The target was the serine/threonine-protein kinase BtrW.

Target sequence: MPQMIAERSWRFPNRMPALTKVVREVSAWMDELPFSNRAKYSATLTVEEMGSNIVKYAYDDSDEHEIHLHMVANQDVVEITFEDDGHPFDPTQQPPPDMEKIVAAPKSGGLGIELVRRISEKMHYFRQNNRNRLTVAIRRLEAHDTQLLAFT

Starting nanobody, numbered sequentially along the chain: EVQLVESGGGLVQPGGSLRLSCAASGRTFPIFLVAWYRQAPGKGRELVAGIFIGDDINYADSVKGRFTISRDNAKNTLYLQMNSLRPEDTAVYYCAALVFNIGFDDDDDFGLKLYWGQGTLVTVSS

In silico complex, binder last:
């Protein structure tokens, strides 16, 4: 295992204002780490998109549920782990989106999962004890980190 | 903020060619999707061609083999080469970019944002 640089955890309710605060704290935390700007944006995007999926879709009730976020940064990657007790949902099994549908209705939900899949080094899901656990790894550096226009 | 400016539209005869350009400027962000769309009179906006992250290129069936999307990262410019133009290609052509915006000075812009250019008119007519 590469040497750990830093780690941090958050526990927050399944509410969009709480997620928004966490996303800002993640962005600030990543700014202190030796990660490229691409990696920082990618990590922040991952937290926002995967967190919002849990807030919006993991539960059928209006009760408050706790979401756990744990981030571990090492010399190769930042690993982002979400845990919730909502409905089973494995994002690694979702079909790729239809490009025509993306442009007709650019919604964050479906597009967000595909973006995270494409920017991540690894995405791993398992469900145990009525809890979802999703781990996404974002590479610290890539050959394209200095490009201005999209990774096309 | 990302700004997109299209150019290269005009009047052309059927069978002719045009090359559209879309210059991107503003804050430096990774762009996850760049695409050309068009809107014909009385119709909705439709995808013409797009480049998704990872160099995944898609074309609408109606333009396959006639149109080519490309990019020049050094110039921050997206292109659409349109050959063998037909009257049904007549439309306003729009450039679009999907970016993740971390706007430290403007919290309203945080997150995934889809930016549009103002459009350039292409008319294919005898």
């Amino acid at each position: 295992m590469p040497q750990m640089i830093a780690e941090r955890s958050w526990r927050f309710p399944n509410r969009m204002p709480a997620l928004t605060k966490v996303v800002r704290e993640v962005s600030a935390w990543m700014d202190e780490l030796p990660f490229s700007n691409r990696a920082k944006y990618s990590a922040t995007l991952t937290v926002e998109e995967m967190g919002s999926n849990i807030v919006k879709y993991a539960y059928d009730d209006s009760d408050e549920h706790e979401i756990h976020l744990h981030m571990v940064a090492n010399q190769d990657v930042v690993e982002i782990t979400f845990e919730d007790d909502g409905h089973p949902f494995d994002p690694t099994q979702q079909p790729p989106p239809d490009m025509e549908k993306i442009v007709a209705a650019p919604k964050s939900g479906g597009l967000g999962i595909e973006l995270v899949r494409r920017i991540s080094e690894k995405m791993h899901y398992f469900r145990q004890n009525n809890r979802n656990r999703l781990t996404v790894a974002i590479r610290r550096l890539e050959a394209h980190d200095t490009q201005l226009l999209a990774f096309t | 903020e990302v700004q997109l400016v299209e150019s290269g539209g005009g009047l052309v005869q059927p069978g002719g060619s045009l090359r559209l350009s879309c210059a991107a400027s503003g804050r430096t962000f990774p762009i996850f999707l760049v695409a050309w769309y068009r809107q014909a009179p009385g119709k909705g906006r439709e995808l013409v061609a797009g480049i998704f992250i990872g160099d995944d290129i898609n074309y609408a069936d109606s333009v396959k083999g006639r149109f080519t999307i490309s990019r020049d990262n050094a110039k921050n410019t997206l292109y659409l080469q349109m050959n063998s133009l037909r009257p049904e290609d007549t439309a306003v052509y729009y450039c679009a970019a999907l970016v993740f915006n971390i706007g430290f000075d403007d919290d309203d812009d945080f997150g995934l944002k889809l930016y549009w250019g103002q459009g350039t008119l292409v008319t294919v007519s005898s």

All structures and binding outcomes here were computed, with no affinity measurements behind them.

The nanobody mutant I53L+D56T+L114I left predicted binding about the same, so the starting design remained the baseline. In CDR2, L53 kept the backbone hydrogen bond to target R118 and reached target F151, while T56 gave up the salt bridge to R118. In CDR3, I114 only grazed target P106. The pose shifted, and new contacts from binder T28 to target D145 and T146 may have offset the losses.

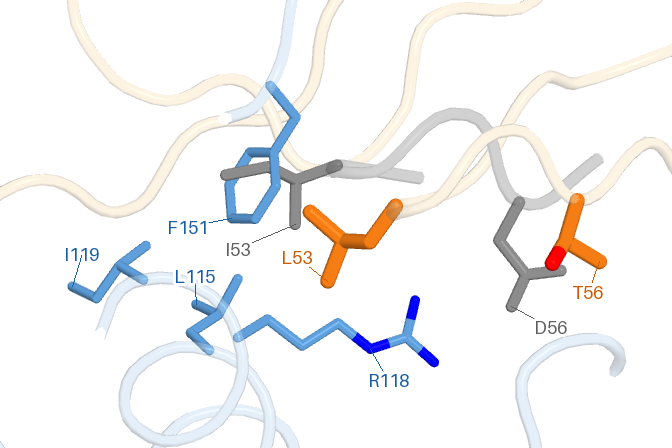
I53L+D56T is shown near target R118 and F151, with old side chains gray, new ones orange and target residues blue. Throughout, dashed lines are the polar contacts of just the one model drawn; the text counts only contacts that most of the models share.

I31T+F104D was predicted to boost binding and became the baseline. In CDR1, I31 had rested on target A150, whereas T31 hydrogen-bonded to the target's L149 backbone and lay against F151. In CDR3, position 104 traded a faint contact with target S27 for one with R24, whose positive charge could suit aspartate. Binder I102 also gained a backbone hydrogen bond to R24. Either replacement could have supplied the benefit.

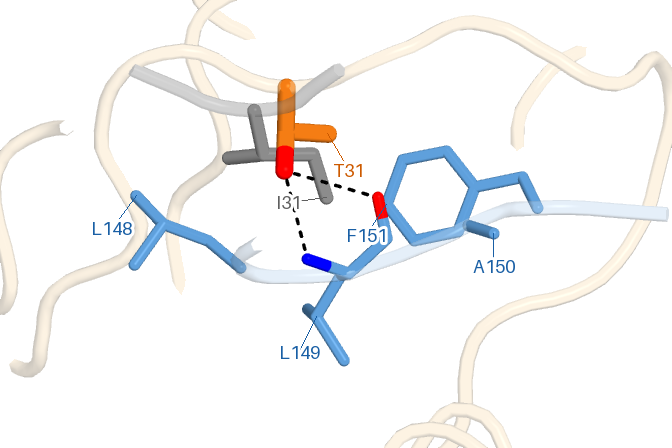
I31T is shown beside target L149, A150 and F151.

D55G+L98F+I102L was expected to reduce affinity sharply and was dropped. Binder D55 in CDR2 and L98 in CDR3 had hardly touched the target, but binder I102 had packed against target Y41 and T44. No reliable pose emerged, leaving it unclear whether flexibility, bulk or altered branching was responsible.

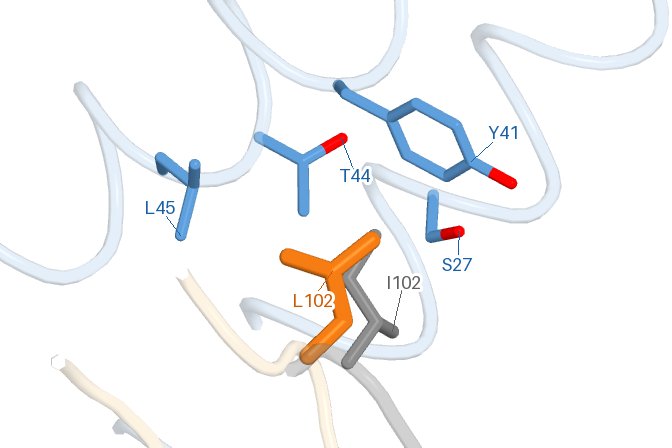
Binder I102L is shown with target Y41, T44 and L45.

With T28Q+F100S, predicted binding was far weaker, and the baseline stood. T28 in CDR1 had touched target F151, while F100 in CDR3 had covered the target's helical residues T44, L45 and E48. The mutant could not be placed confidently. Serine probably left that surface poorly covered, though Q28 may also have contributed.

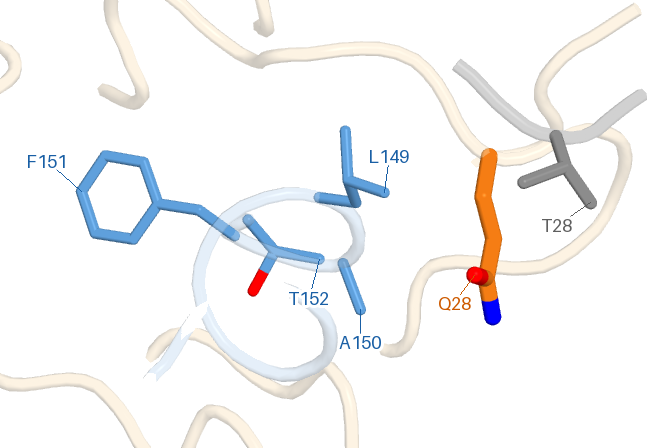
T28Q is shown near target F151 and T152.

I53V+D108E was computed to be roughly neutral and was not kept. The smaller V53 stayed on target I119 and exchanged target R38 for R118 and L148. Neither acid at CDR3 position 108 made a lasting contact. Elsewhere, added contacts with the target's tail may have balanced lost hydrogen bonds and the broken salt bridge from binder D107 to target R24.

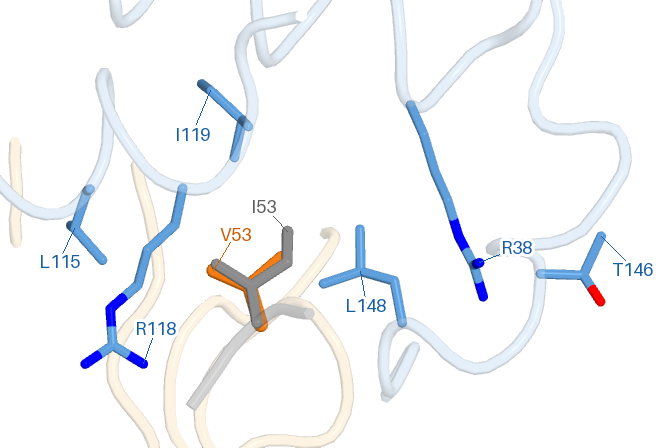
I53V is shown among target R38, R118, I119 and L148.

F32Y+I53L made little difference to predicted affinity, leaving the baseline unchanged. In CDR1, Y32 retained phenylalanine's packing on target L45, L115 and I119, lost target Y41 and hydrogen-bonded to target S42. L53 swapped target R38 for R118. Binder I102 and D107 lost their polar links to target R24, perhaps cancelling any gain.

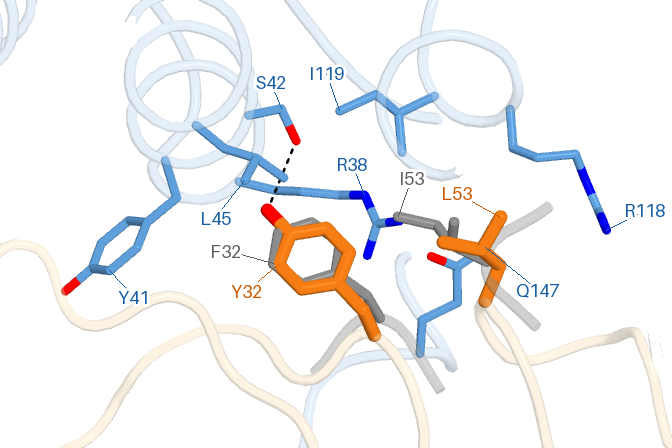
F32Y+I53L is shown with target S42, L45, R118 and I119.

F52R+I102L+L114I was predicted to diminish binding greatly and was discarded. F52 in CDR2 had sat among target M99, L111, E114, L115 and R118. Arginine there would plausibly bring charge onto a largely nonpolar patch beside another arginine. No dependable pose was available to check this, and the other replacements could have disturbed packing on target Y41, T44 and P106.

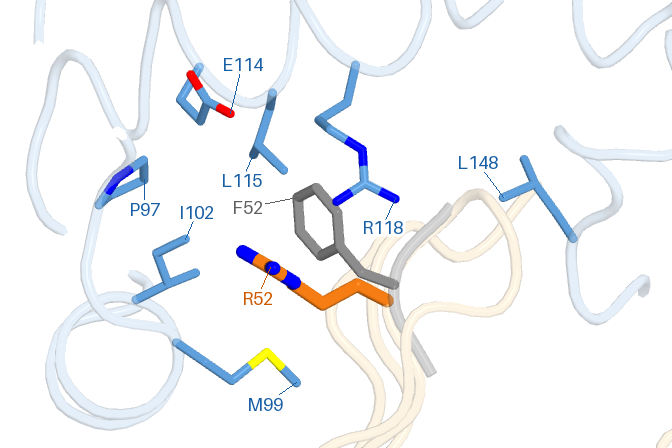
F52R is shown near target M99, E114, L115 and R118.

F32Y+A97V+L114F was expected to enhance affinity and was adopted as the baseline. Y32 kept its hydrophobic neighbors, target L45, L115 and I119, while adding hydrogen bonds to both the side chain and backbone of target S42. In CDR3, V97 brushed target L149, where alanine had made no steady contact, and the larger F114 spanned target I102 as well as P106. Since F32Y had also appeared in a neutral mutant, the CDR3 replacements may have mattered, but none was tested alone.

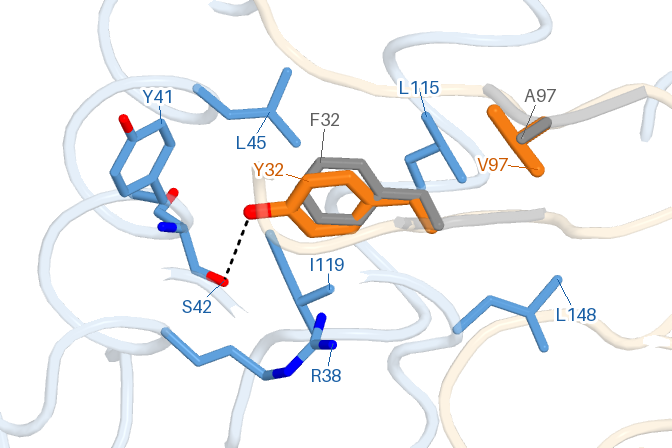
F32Y+A97V is shown with target S42, L45, L115 and I119.

Y32I+Y59N+F100N was computed to be highly unfavorable and was set aside. It removed the ring that had bridged target L45, L115 and I119, its bonds to target S42, and the ring covering target T44, L45 and E48. Y59 in CDR2 had made no stable contact. With no trustworthy pose to inspect, lost aromatic packing was only a likely explanation.

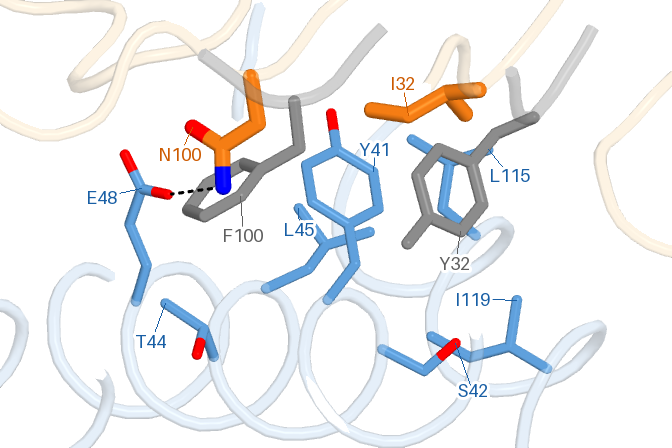
Y32I+F100N is shown against target S42, T44, L45 and L115.

Predicted binding was much weaker for P30S+Y32N, so the baseline was retained. In CDR1, P30 had lain against target R38 and Y41. Serine may have loosened the loop, and asparagine was probably too small and polar for tyrosine's place on target L45, L115 and I119. The mutant had no convincing bound position.

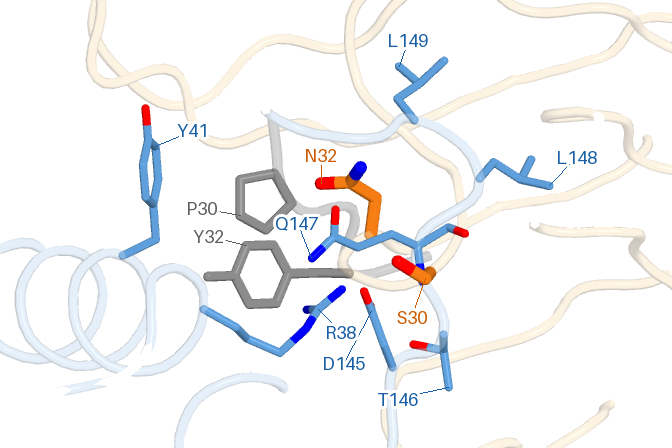
P30S+Y32N is laid onto the earlier design's pose, near target R38 and Y41.

F100R+L112H+F114Y was expected to reduce affinity severely and went no further. In CDR3, F100 and L112 had shared target L45, with L112 also reaching target L115, while F114 had met target I102 and P106. All three replacements added charge or polarity at mostly hydrophobic contacts, a plausible cause that the uncertain pose could not confirm.

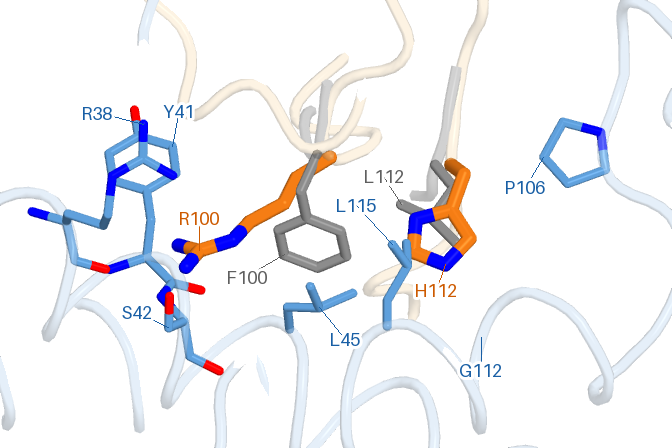
F100R+L112H is overlaid on the earlier design's pose, with target Y41, L45 and L115.

F52Q+F114M was predicted to diminish binding and was not carried forward. Q52 held on to target M99 but lost target L111, L115 and R118. M114 left target I102 and P106 and only skimmed V103. Both flexible side chains apparently covered less surface than the rings they replaced.

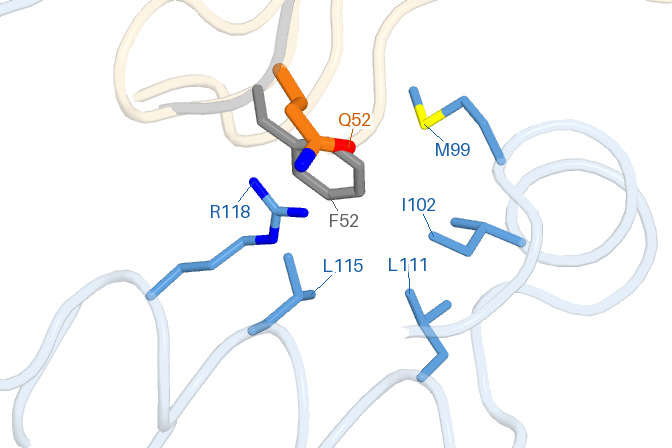
F52Q is shown with target M99, L111, L115 and R118.

For T31I+Y32F+F114L, predicted binding was weaker, and the baseline held. These replacements restored three starting residues. Position 31 exchanged a backbone hydrogen bond to target R38 for packing on target F151, F32 lacked the bonds to target S42, and L114 kept target P106 but lost target I102. Their separate costs could not be resolved.

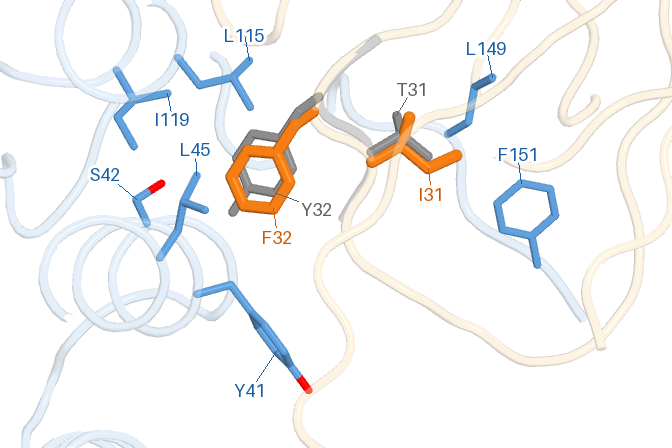
T31I+Y32F is shown near target S42, L45 and F151.

T28H+P30Y+L98G was computed to be unfavorable and was rejected. H28 touched target A150 instead of bonding to the target's F151 backbone. Y30 kept target Y41 but traded R38 for L148, and G98 lost leucine's contact with target L111. Binder T31 and Y32 also lost hydrogen bonds, suggesting that CDR1 had rearranged.

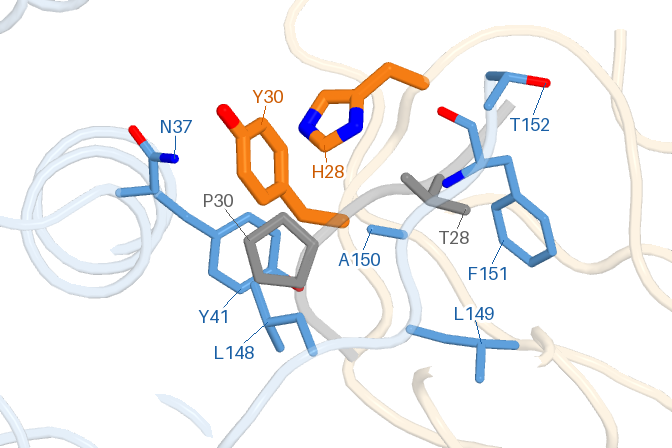
T28H+P30Y is shown beside target Y41, L148, A150 and F151.

T31I+D109P+F110P was predicted to boost binding and became the baseline. I31 again replaced the bond to target R38 with packing on F151. In CDR3, P109 lightly touched target R24, where aspartate had lacked a steady partner, and P110 sat on target T20 and V23 instead of V23 and E48. Binder I53 gained a backbone hydrogen bond to target R118, while Y32 lost its bonds to target S42. The prolines may have stiffened the loop in a useful shape, though their effect was not separated from T31I.

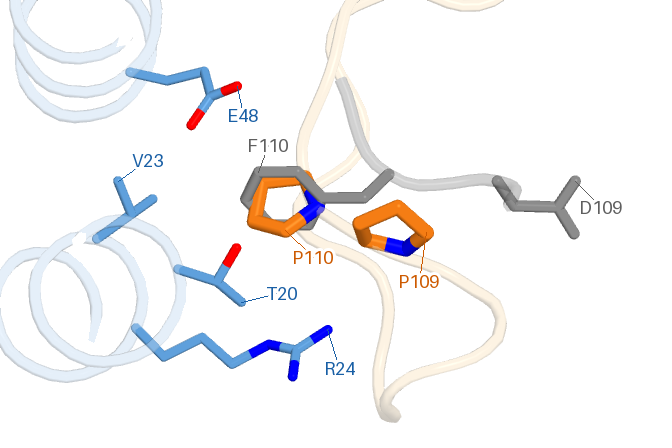
D109P+F110P is shown with target T20, V23, R24 and E48.

That mutant was the best design overall, with predicted binding far stronger than at the start. Position 31 had returned to isoleucine, leaving F32Y+A97V+F104D+D109P+F110P+L114F as the net change.

Final sequence: EVQLVESGGGLVQPGGSLRLSCAASGRTFPIYLVAWYRQAPGKGRELVAGIFIGDDINYADSVKGRFTISRDNAKNTLYLQMNSLRPEDTAVYYCAVLVFNIGDDDDDPPGLKFYWGQGTLVTVSS

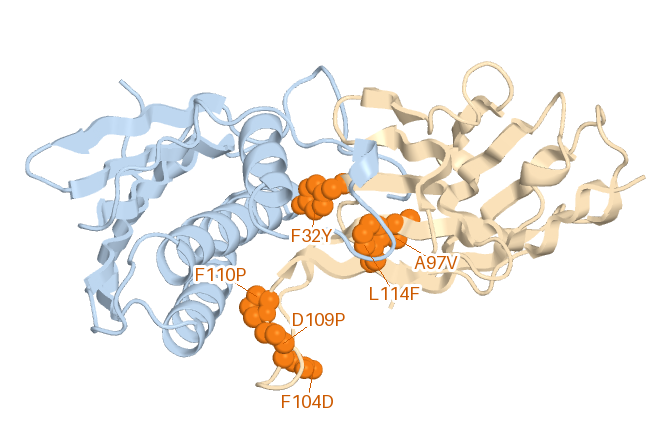
The whole final complex is shown with the target pale blue, the binder pale orange and side chains that differ from the start as orange spheres.

The predictions favored aromatic side chains on the target's helices: binder Y32 on L45, L115 and I119, binder F52 on M99, L111 and L115, and binder F100 on T44, L45 and E48. Binder L112 added nonpolar packing on target L45 and L115, and P30 rested on target R38 and Y41. At position 32, the ring seemed more important than the hydrogen bonds, which the best design lacked.

Around this core, the favored combinations placed binder F114 on target P106, binder I31 and V97 on target F151, and a proline pair at 109 and 110 beside target T20, V23 and R24. Binder I53 and D56 engaged target R118, although leucine or valine at 53 and threonine at 56 appeared in neutral mutants. The main thing to avoid was losing the rings at 32, 52 or 100: every mutant that did so had weaker predicted binding, usually by a wide margin, though each also carried other replacements.